Side-chain swaps in a nanobody against a Gemella sugar transporter subunit

The target was subunit IIA of a PTS sugar transporter from an unclassified Gemella, possibly just one domain of it. Its site combined helical surface with neighboring strands and loops.

Target sequence: MIVDILKVNKTENIEGVYREVADYLHTNKILADKCVFFEELKHREELGSIKIYDDVYLPHILSENILKNIILRVDGYREKVLFILIGNADEEVRSKIFRIITKLLDRNFIEELFRYSKQEFEEKIKII

Starting nanobody: QVKLQESGGGLVQPGGSLRLSCASSVPIFSTYTMGWYRQAPGKQRELVAGISPDGSTNYADSVKGRFTISRDDAKNTVFLQMNSLTTEDTAVYYCNAWTFPNFNISFYWGQGTQVTVSS

This is the structural model for those sequences.
């Protein structure tokens, strides 16, 4: 599972964040098709809110369009955004994601998670 | 669509007790983890207590031995019994339900109920 951070640039809305993330993931061969990605995010949002808090977005997808499992923190946006993108979800991956979500429901953990350096962020997610 | 409604908050003296209720609009306890969270003025929202579909419970260290989470499946209601209250327990208390079937994470929050511990 890849654990990474993307700093977005001059992004005024969540759709702009999605575009920068899609470009990054596609360029790094993590995402097969950007248009499918936007469709999958839209579909997920139609099923219910992706906000864990009013100011924290947790966009998440399980899809063959995701070539490598990744947890991506977004820096440089006014609200906190954490992507959970899974292409292959065996029992170990499902258990890991369950534990991560359980911790994200504690706001103190979210605040700490977004203050970490990239190395600290990667280490913290990996030991969960 | 799940709707959560908290009740039972109020003003109470230090050392007193309160019981919070969270009613769900539909039966969800077999698949959802239920929880109580709180947010004090100027602080972040934090976990207080949780109850899993299998009935297992967990508590924040600051409330262990004083607070008890429980549920009544027939009434679709989760409770938080709060004993030996101190001023540090003053907060808005929120009910939460979340689940993770087929990687479709669903979250629901109630609107909150105020608990004020004051002499």
């Amino acid at each position: 599972m890849i654990v990474d951070i993307l700093k977005v640039n001059k992004t005024e809305n969540i759709e702009g964040v999605y575009r920068e993330v899609a470009d990054y993931l596609h360029t790094n061969k993590i995402l097969a098709d950007k248009c499918v990605f936007f469709e999958e995010l839209k579909h997920r949002e139609e099923l219910g809110s992706i906000k864990i808090y009013d100011d924290v977005y947790l966009p998440h997808i399980l899809s063959e369009n995701i070539l490598k499992n990744i947890i991506l923190r977004v820096d440089g946006y006014r609200e906190k955004v954490l992507f959970i993108l899974i292409g292959n979800a065996d029992e170990e991956v499902r258990s890991k994601i369950f534990r991560i979500i359980t911790k994200l429901l504690d706001r103190n953990f979210i605040e700490e998670l977004f203050r970490y350096s990239k190395q600290e962020f990667e280490e913290k997610i990996k030991i969960i | 669509q799940v709707k959560l409604q908290e009740s039972g908050g109020g003003l109470v003296q230090p050392g007193g007790s309160l019981r919070l209720s969270c009613a769900s609009s539909v039966p969800i306890f077999s698949t959802y983890t239920m929880g109580w969270y709180r947010q004090a003025p100027g602080k972040q929202r934090e976990l207080v207590a949780g109850i899993s579909p299998d009935g297992s419970t967990n508590y924040a260290d600051s409330v262990k031995g004083r607070f008890t989470i429980s549920r009544d499946d027939a009434k679709n209601t989760v409770f938080l019994q709060m004993n030996s209250l101190t001023t540090e327990d003053t907060a808005v208390y929120y009910c939460n339900a979340w689940t993770f079937p087929n990687f479709n994470i669903s979250f629901y929050w109630g609107q909150g109920t105020q608990v004020t511990v004051s002499s």

Residues are numbered sequentially along each chain, not by an antibody scheme. Plausible as they may seem, all structures and binding effects here were computed, not measured. Each mutant was compared with the parent, the best design up to that point.

The first mutant changed binder Ser52 to Ile in CDR2, where the serine had no steady target contact. With this swap, the predicted complex stayed about as stable as before. Isoleucine found no lasting partner either, which probably explains the indifference, and the parent was kept.

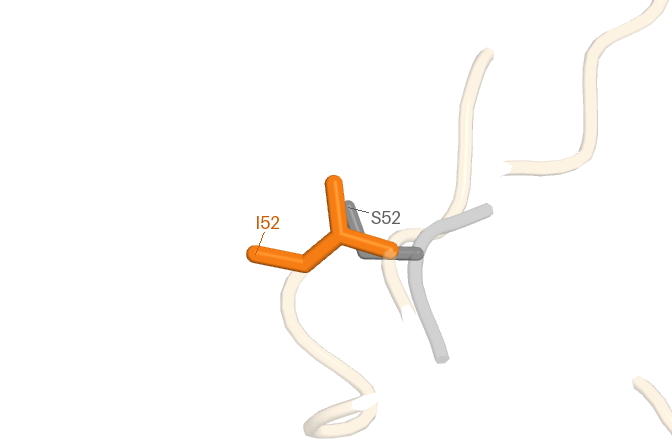
Binder Ser52 to Ile, with the old side chain gray and the new one orange; target residues, blue in close-ups, are too distant to appear here. Throughout, dashed lines are the polar contacts of just the one model drawn; the text follows the consensus of the predictions, so the two can differ.

Binder Tyr32 to Ile in CDR1 came with Ser106 to Lys in CDR3. Neither old residue touched the target steadily. Predicted affinity rose, and this mutant became the parent. Ile32 made no steady contact, but Lys106 hydrogen-bonded to the backbone of target Leu47. The binder's framework gained hydrogen bonds to target Thr102 and Asp106 while losing hold of target Ile52 and Tyr53. The new bonds may have helped, though neither swap can be credited alone.

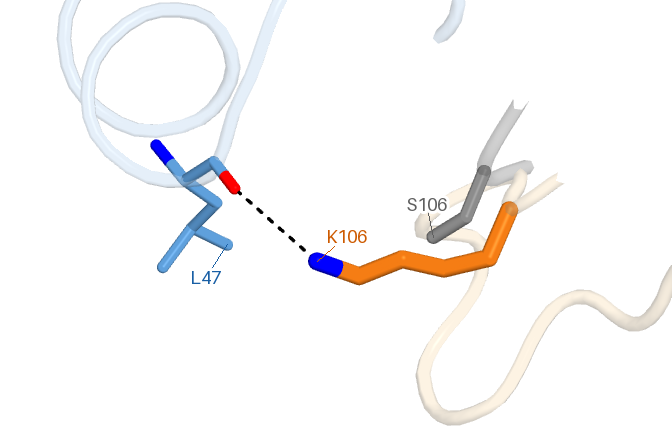
Binder Ser106 to Lys, beside target Leu47.

Binder Trp98 to Arg replaced a CDR3 ring that lay against target Phe98 and Ile101. The binding outlook was strongly negative. No reliable bound arrangement emerged, and the parent stayed. A flexible, charged side chain was probably a poor substitute for a broad ring on this hydrophobic patch.

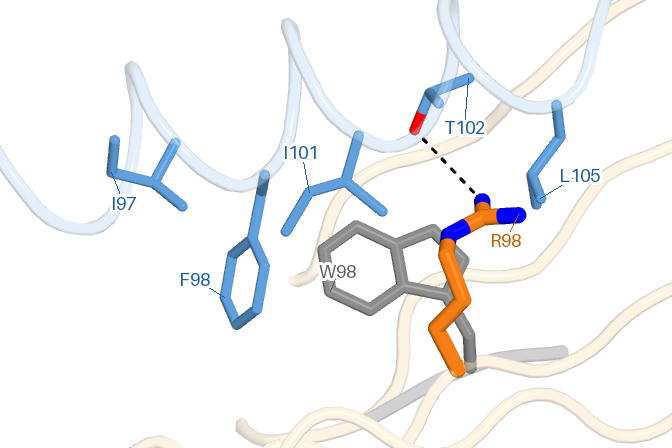
Binder Trp98 to Arg, with target Phe98, Ile101 and their neighbors.

Binder Ser52 to Ile returned alongside Phe100 to Met in CDR3. In this parent, Ser52 touched target Phe98, and Phe100 rested on target Arg94, Ile97 and Phe98. Owing to the pair, the modelled complex strengthened, and both swaps were carried forward. The new residues kept the same partners, while binder Asp54 gained a hydrogen bond to target Ser95. Greasy isoleucine and pliable methionine may have fitted better around Phe98, but their contributions were not separated.

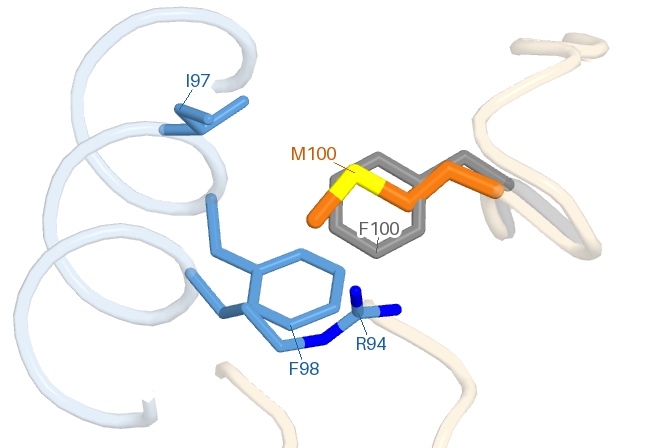
Binder Phe100 to Met, with target Arg94, Ile97 and Phe98.

Binder Pro53 to Gly in CDR2 was combined with Phe107 to Trp in CDR3. The proline leaned on target Phe98, and the phenylalanine on target Ile52, Ile101 and Leu105. Predicted affinity fell, so both were dropped. Gly53 lost contact, while Trp107 left Ile101 and Leu105 for target Ile50, Lys51, Ile52 and Leu58, hydrogen-bonding to the Lys51 backbone. A loosened loop or a displaced ring could have been responsible.

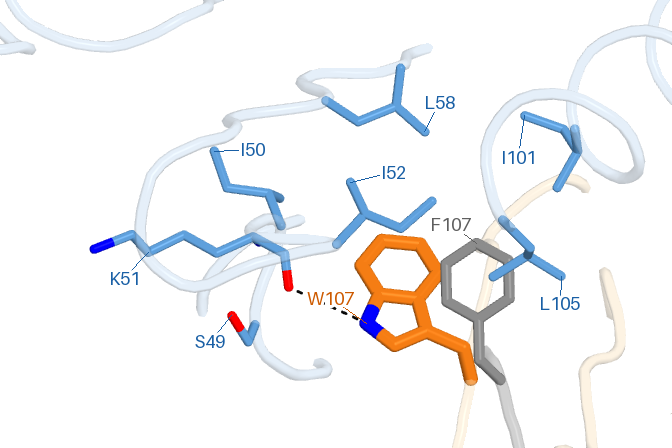
Binder Phe107 to Trp, with target residues including Lys51, Ile52, Ile101 and Leu105.

Binder Met100 to Leu altered the residue covering target Arg94, Ile97 and Phe98. The binding outlook was roughly neutral, and methionine stayed. Leucine reached only Phe98, suggesting that nonpolar contact with that ring mattered more here than the other partners did.

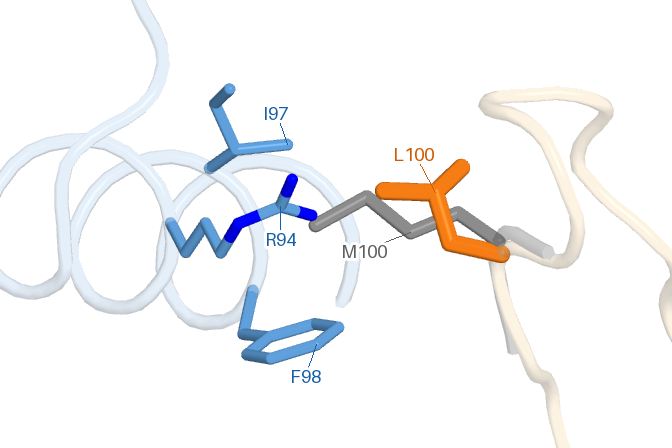
Binder Met100 to Leu, with target Arg94, Ile97 and Phe98.

Binder Ile52 to Pro changed another side chain resting on target Phe98. Owing to this swap, the predicted complex weakened, and isoleucine was retained. Proline only grazed Phe98, probably because its compact ring lacked isoleucine's reach.

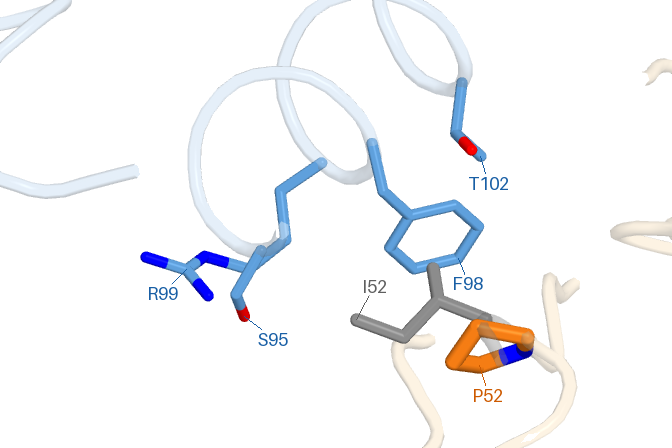
Binder Ile52 to Pro, with target Ser95, Phe98, Arg99 and Thr102.

Two CDR2 swaps came together, binder Gly50 to Lys and Pro53 to Ala. The glycine just brushed target Thr102, while the proline sat against target Phe98. Predicted affinity fell steeply, and neither was kept. The mutant had no convincing placement on the target. A long, charged lysine may not have fitted where glycine had been, though losing the proline could also have hurt.

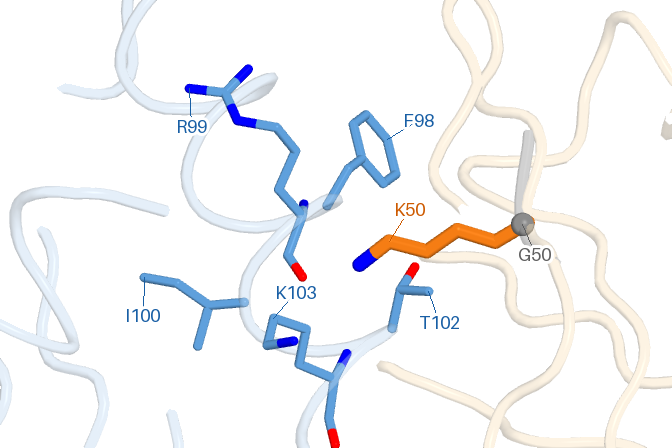
Binder Gly50 to Lys, laid onto the parent's pose near target Phe98, Arg99, Thr102 and Lys103.

Binder Ile52 to Val shortened a side chain touching target Phe98 by one carbon. The binding outlook was negative, leaving the parent in place. Valine still met Phe98, so the contacts alone did not explain the result, though a smaller residue may have buried less surface.

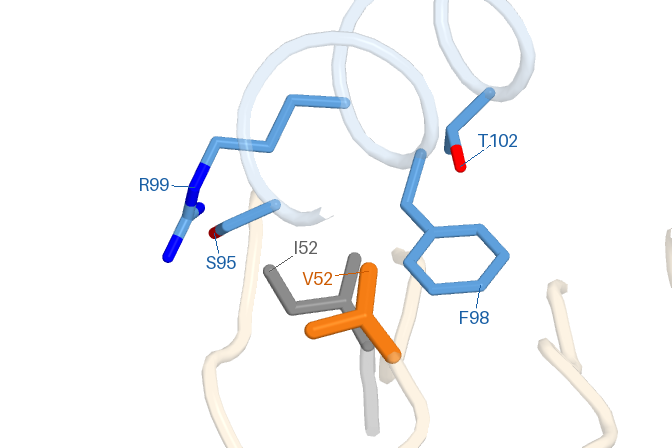
Binder Ile52 to Val, with target Ser95, Phe98, Arg99 and Thr102.

Binder Ile52 to Val was then joined by Ile105 to Ser in CDR3. Binder Ile52 touched target Phe98, while Ile105 nestled against target His60 and Ile101 and made backbone hydrogen bonds to target Arg44 and His60. With both swaps, the modelled complex weakened sharply, and the mutant was discarded. No dependable pose was found. Since Val52 alone had cost less, serine probably added to the damage by putting a small polar group where nonpolar bulk had been.

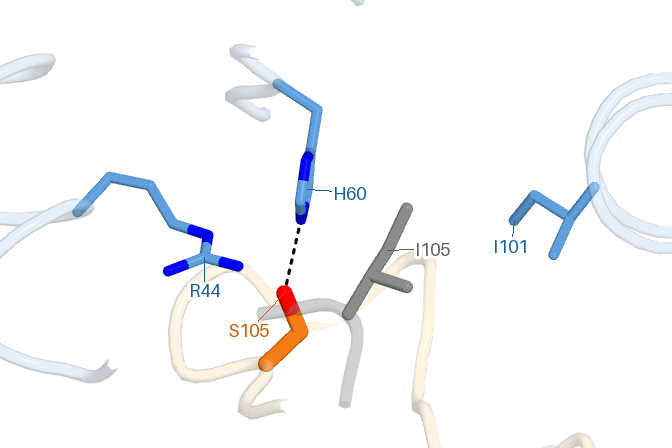
Binder Ile105 to Ser, with target Arg44, His60 and Ile101.

Binder Thr33 to Ser removed a methyl group from a CDR1 residue that skimmed target Phe98 and Thr102. Predicted affinity rose, making this the new parent. Serine settled against Phe98, perhaps because the smaller side chain let the surfaces draw closer.

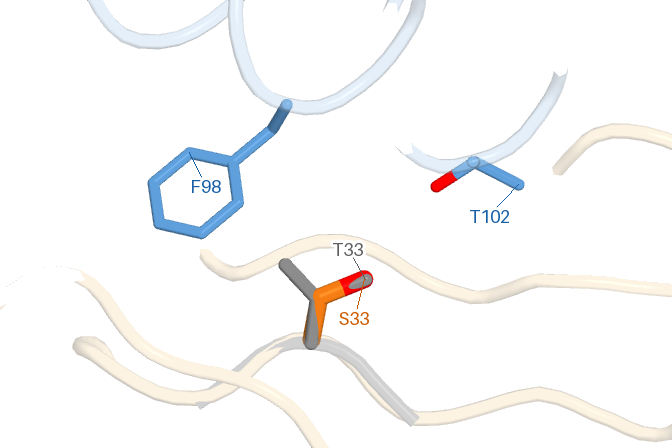
Binder Thr33 to Ser, with target Phe98 and Thr102.

Binder Thr31 to Ile in CDR1 accompanied Pro53 to Val. The threonine had glancing contact with target Phe98, and the proline fuller contact. The binding outlook was strongly negative, and the parent stood. Neither new residue held the target steadily. Binder Ile32 took up contact with Phe98 as binder Ser33 gave it up for a hydrogen bond to target Thr102. Proline's rigidity may have shaped this surface, although it was never replaced alone.

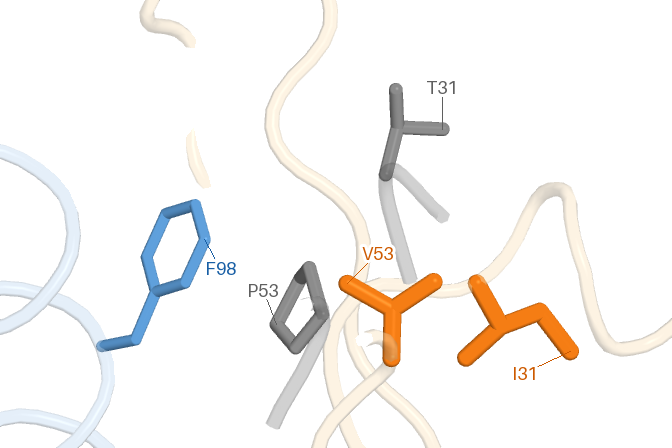
Binder Thr31 to Ile and Pro53 to Val, with target Phe98.

Binder Thr31 to Ile was also paired with Ile52 to Thr. Thr31 grazed target Phe98, and binder Ile52 now spanned target Ser95, Phe98 and Arg99. Owing to these swaps, the predicted complex weakened, and they were set aside. Ile31 remained marginal, while Thr52 lost Ser95. That fitted a preference for isoleucine's nonpolar reach at position 52, without isolating it.

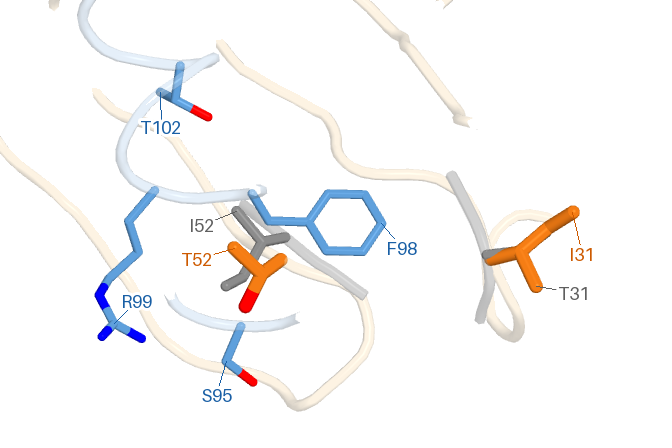
Binder Thr31 to Ile and Ile52 to Thr, with target Ser95, Phe98, Arg99 and Thr102.

Binder Ile52 to Thr came with Met100 to Phe. Both old residues touched target Phe98, the isoleucine also meeting target Ser95 and Arg99, and the methionine target Arg94 and Ile97. Predicted affinity dropped heavily, so the parent remained. Thr52 retained only Arg99, and Phe100 lost Arg94. Binder Asp54 formed a salt bridge with target Arg99, but framework hydrogen bonds to target Thr102 and Arg107 disappeared. The binder seemed to have shifted, losing more than the salt bridge repaid.

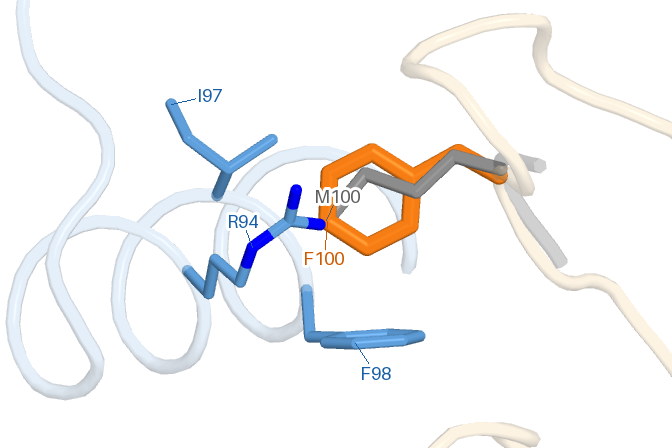
Binder Met100 to Phe, with target Arg94, Ile97 and Phe98.

In CDR3, binder Phe103 to Met was combined with Phe107 to Tyr. Phe103 lay among target His60, Ile61, Leu62, Ile84, Ile86 and Ile97, and Phe107 against target Ile52, Ile101 and Leu105. The binding outlook was strongly negative, and both phenylalanines stayed. Met103 kept most partners, meeting His60 through a backbone hydrogen bond instead, but Tyr107 only brushed target Lys51 and Ile52. Its hydroxyl may have been unwelcome in a greasy recess, or methionine may have filled the other pocket less well.

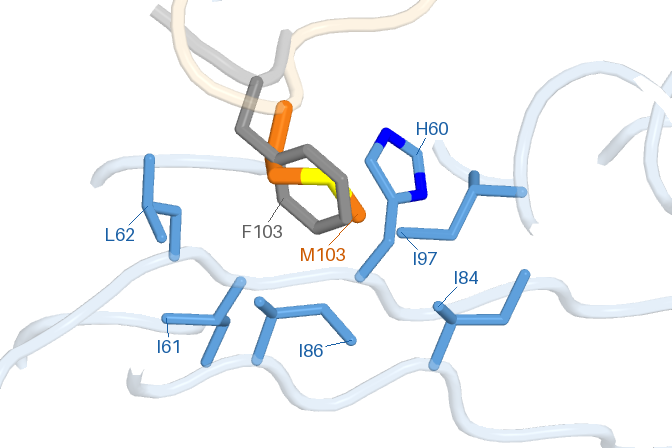
Binder Phe103 to Met, with target His60, Ile61, Leu62, Ile84, Ile86 and Ile97.

Binder Asn104 to Ala and Ile105 to Val trimmed adjacent CDR3 residues. Asn104 touched target Arg44 and Leu47, while Ile105 touched target His60 and Ile101, with backbone hydrogen bonds to Arg44 and His60. With these swaps, the modelled complex strengthened, and both were kept. Ala104 preserved its partners, and Val105 held only His60, hydrogen bond included. Binder Ser33 and Trp98 gained hydrogen bonds to target Thr102. Smaller nonpolar residues may together have let the binder seat more snugly.

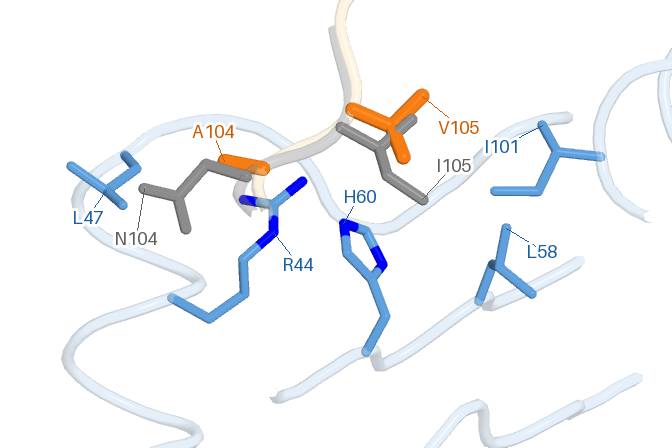
Binder Asn104 to Ala and Ile105 to Val, with target Arg44, Leu47, Leu58, His60 and Ile101.

That mutant was the best overall, with a confidently modelled interface and far better predicted binding than the start. It carried Tyr32 to Ile, Thr33 to Ser, Ser52 to Ile, Phe100 to Met, Asn104 to Ala, Ile105 to Val and Ser106 to Lys.

Final nanobody: QVKLQESGGGLVQPGGSLRLSCASSVPIFSTISMGWYRQAPGKQRELVAGIIPDGSTNYADSVKGRFTISRDDAKNTVFLQMNSLTTEDTAVYYCNAWTMPNFAVKFYWGQGTQVTVSS

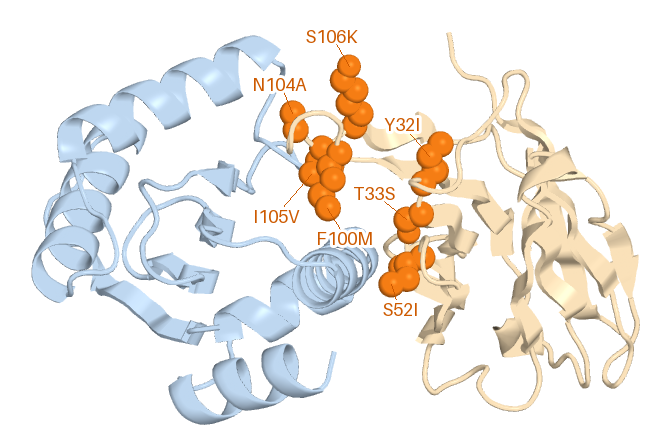
The final complex, with the target pale blue, the binder pale orange and side chains differing from the start as orange spheres.

For this target, the predictions favor a close, largely nonpolar fit around its Phe98, supplied by binder Trp98, Ile52, Pro53, a small Ser33, and methionine or leucine at 100. They favor phenylalanine at binder 103, in the pocket by target Leu62 and Ile86, and at binder 107, against target Ile52, Ile101 and Leu105. Compact nonpolar residues suit binder 104 and 105, while framework hydrogen bonds to target Thr102, Asp106 and Arg107 complete the interface.

The predictions disfavor arginine at binder 98 and shrinking binder Ile52. Less certainly, since these swaps came in pairs, they argue against lysine at binder 50, serine at binder 105, and replacing binder Pro53, Phe103 or Phe107.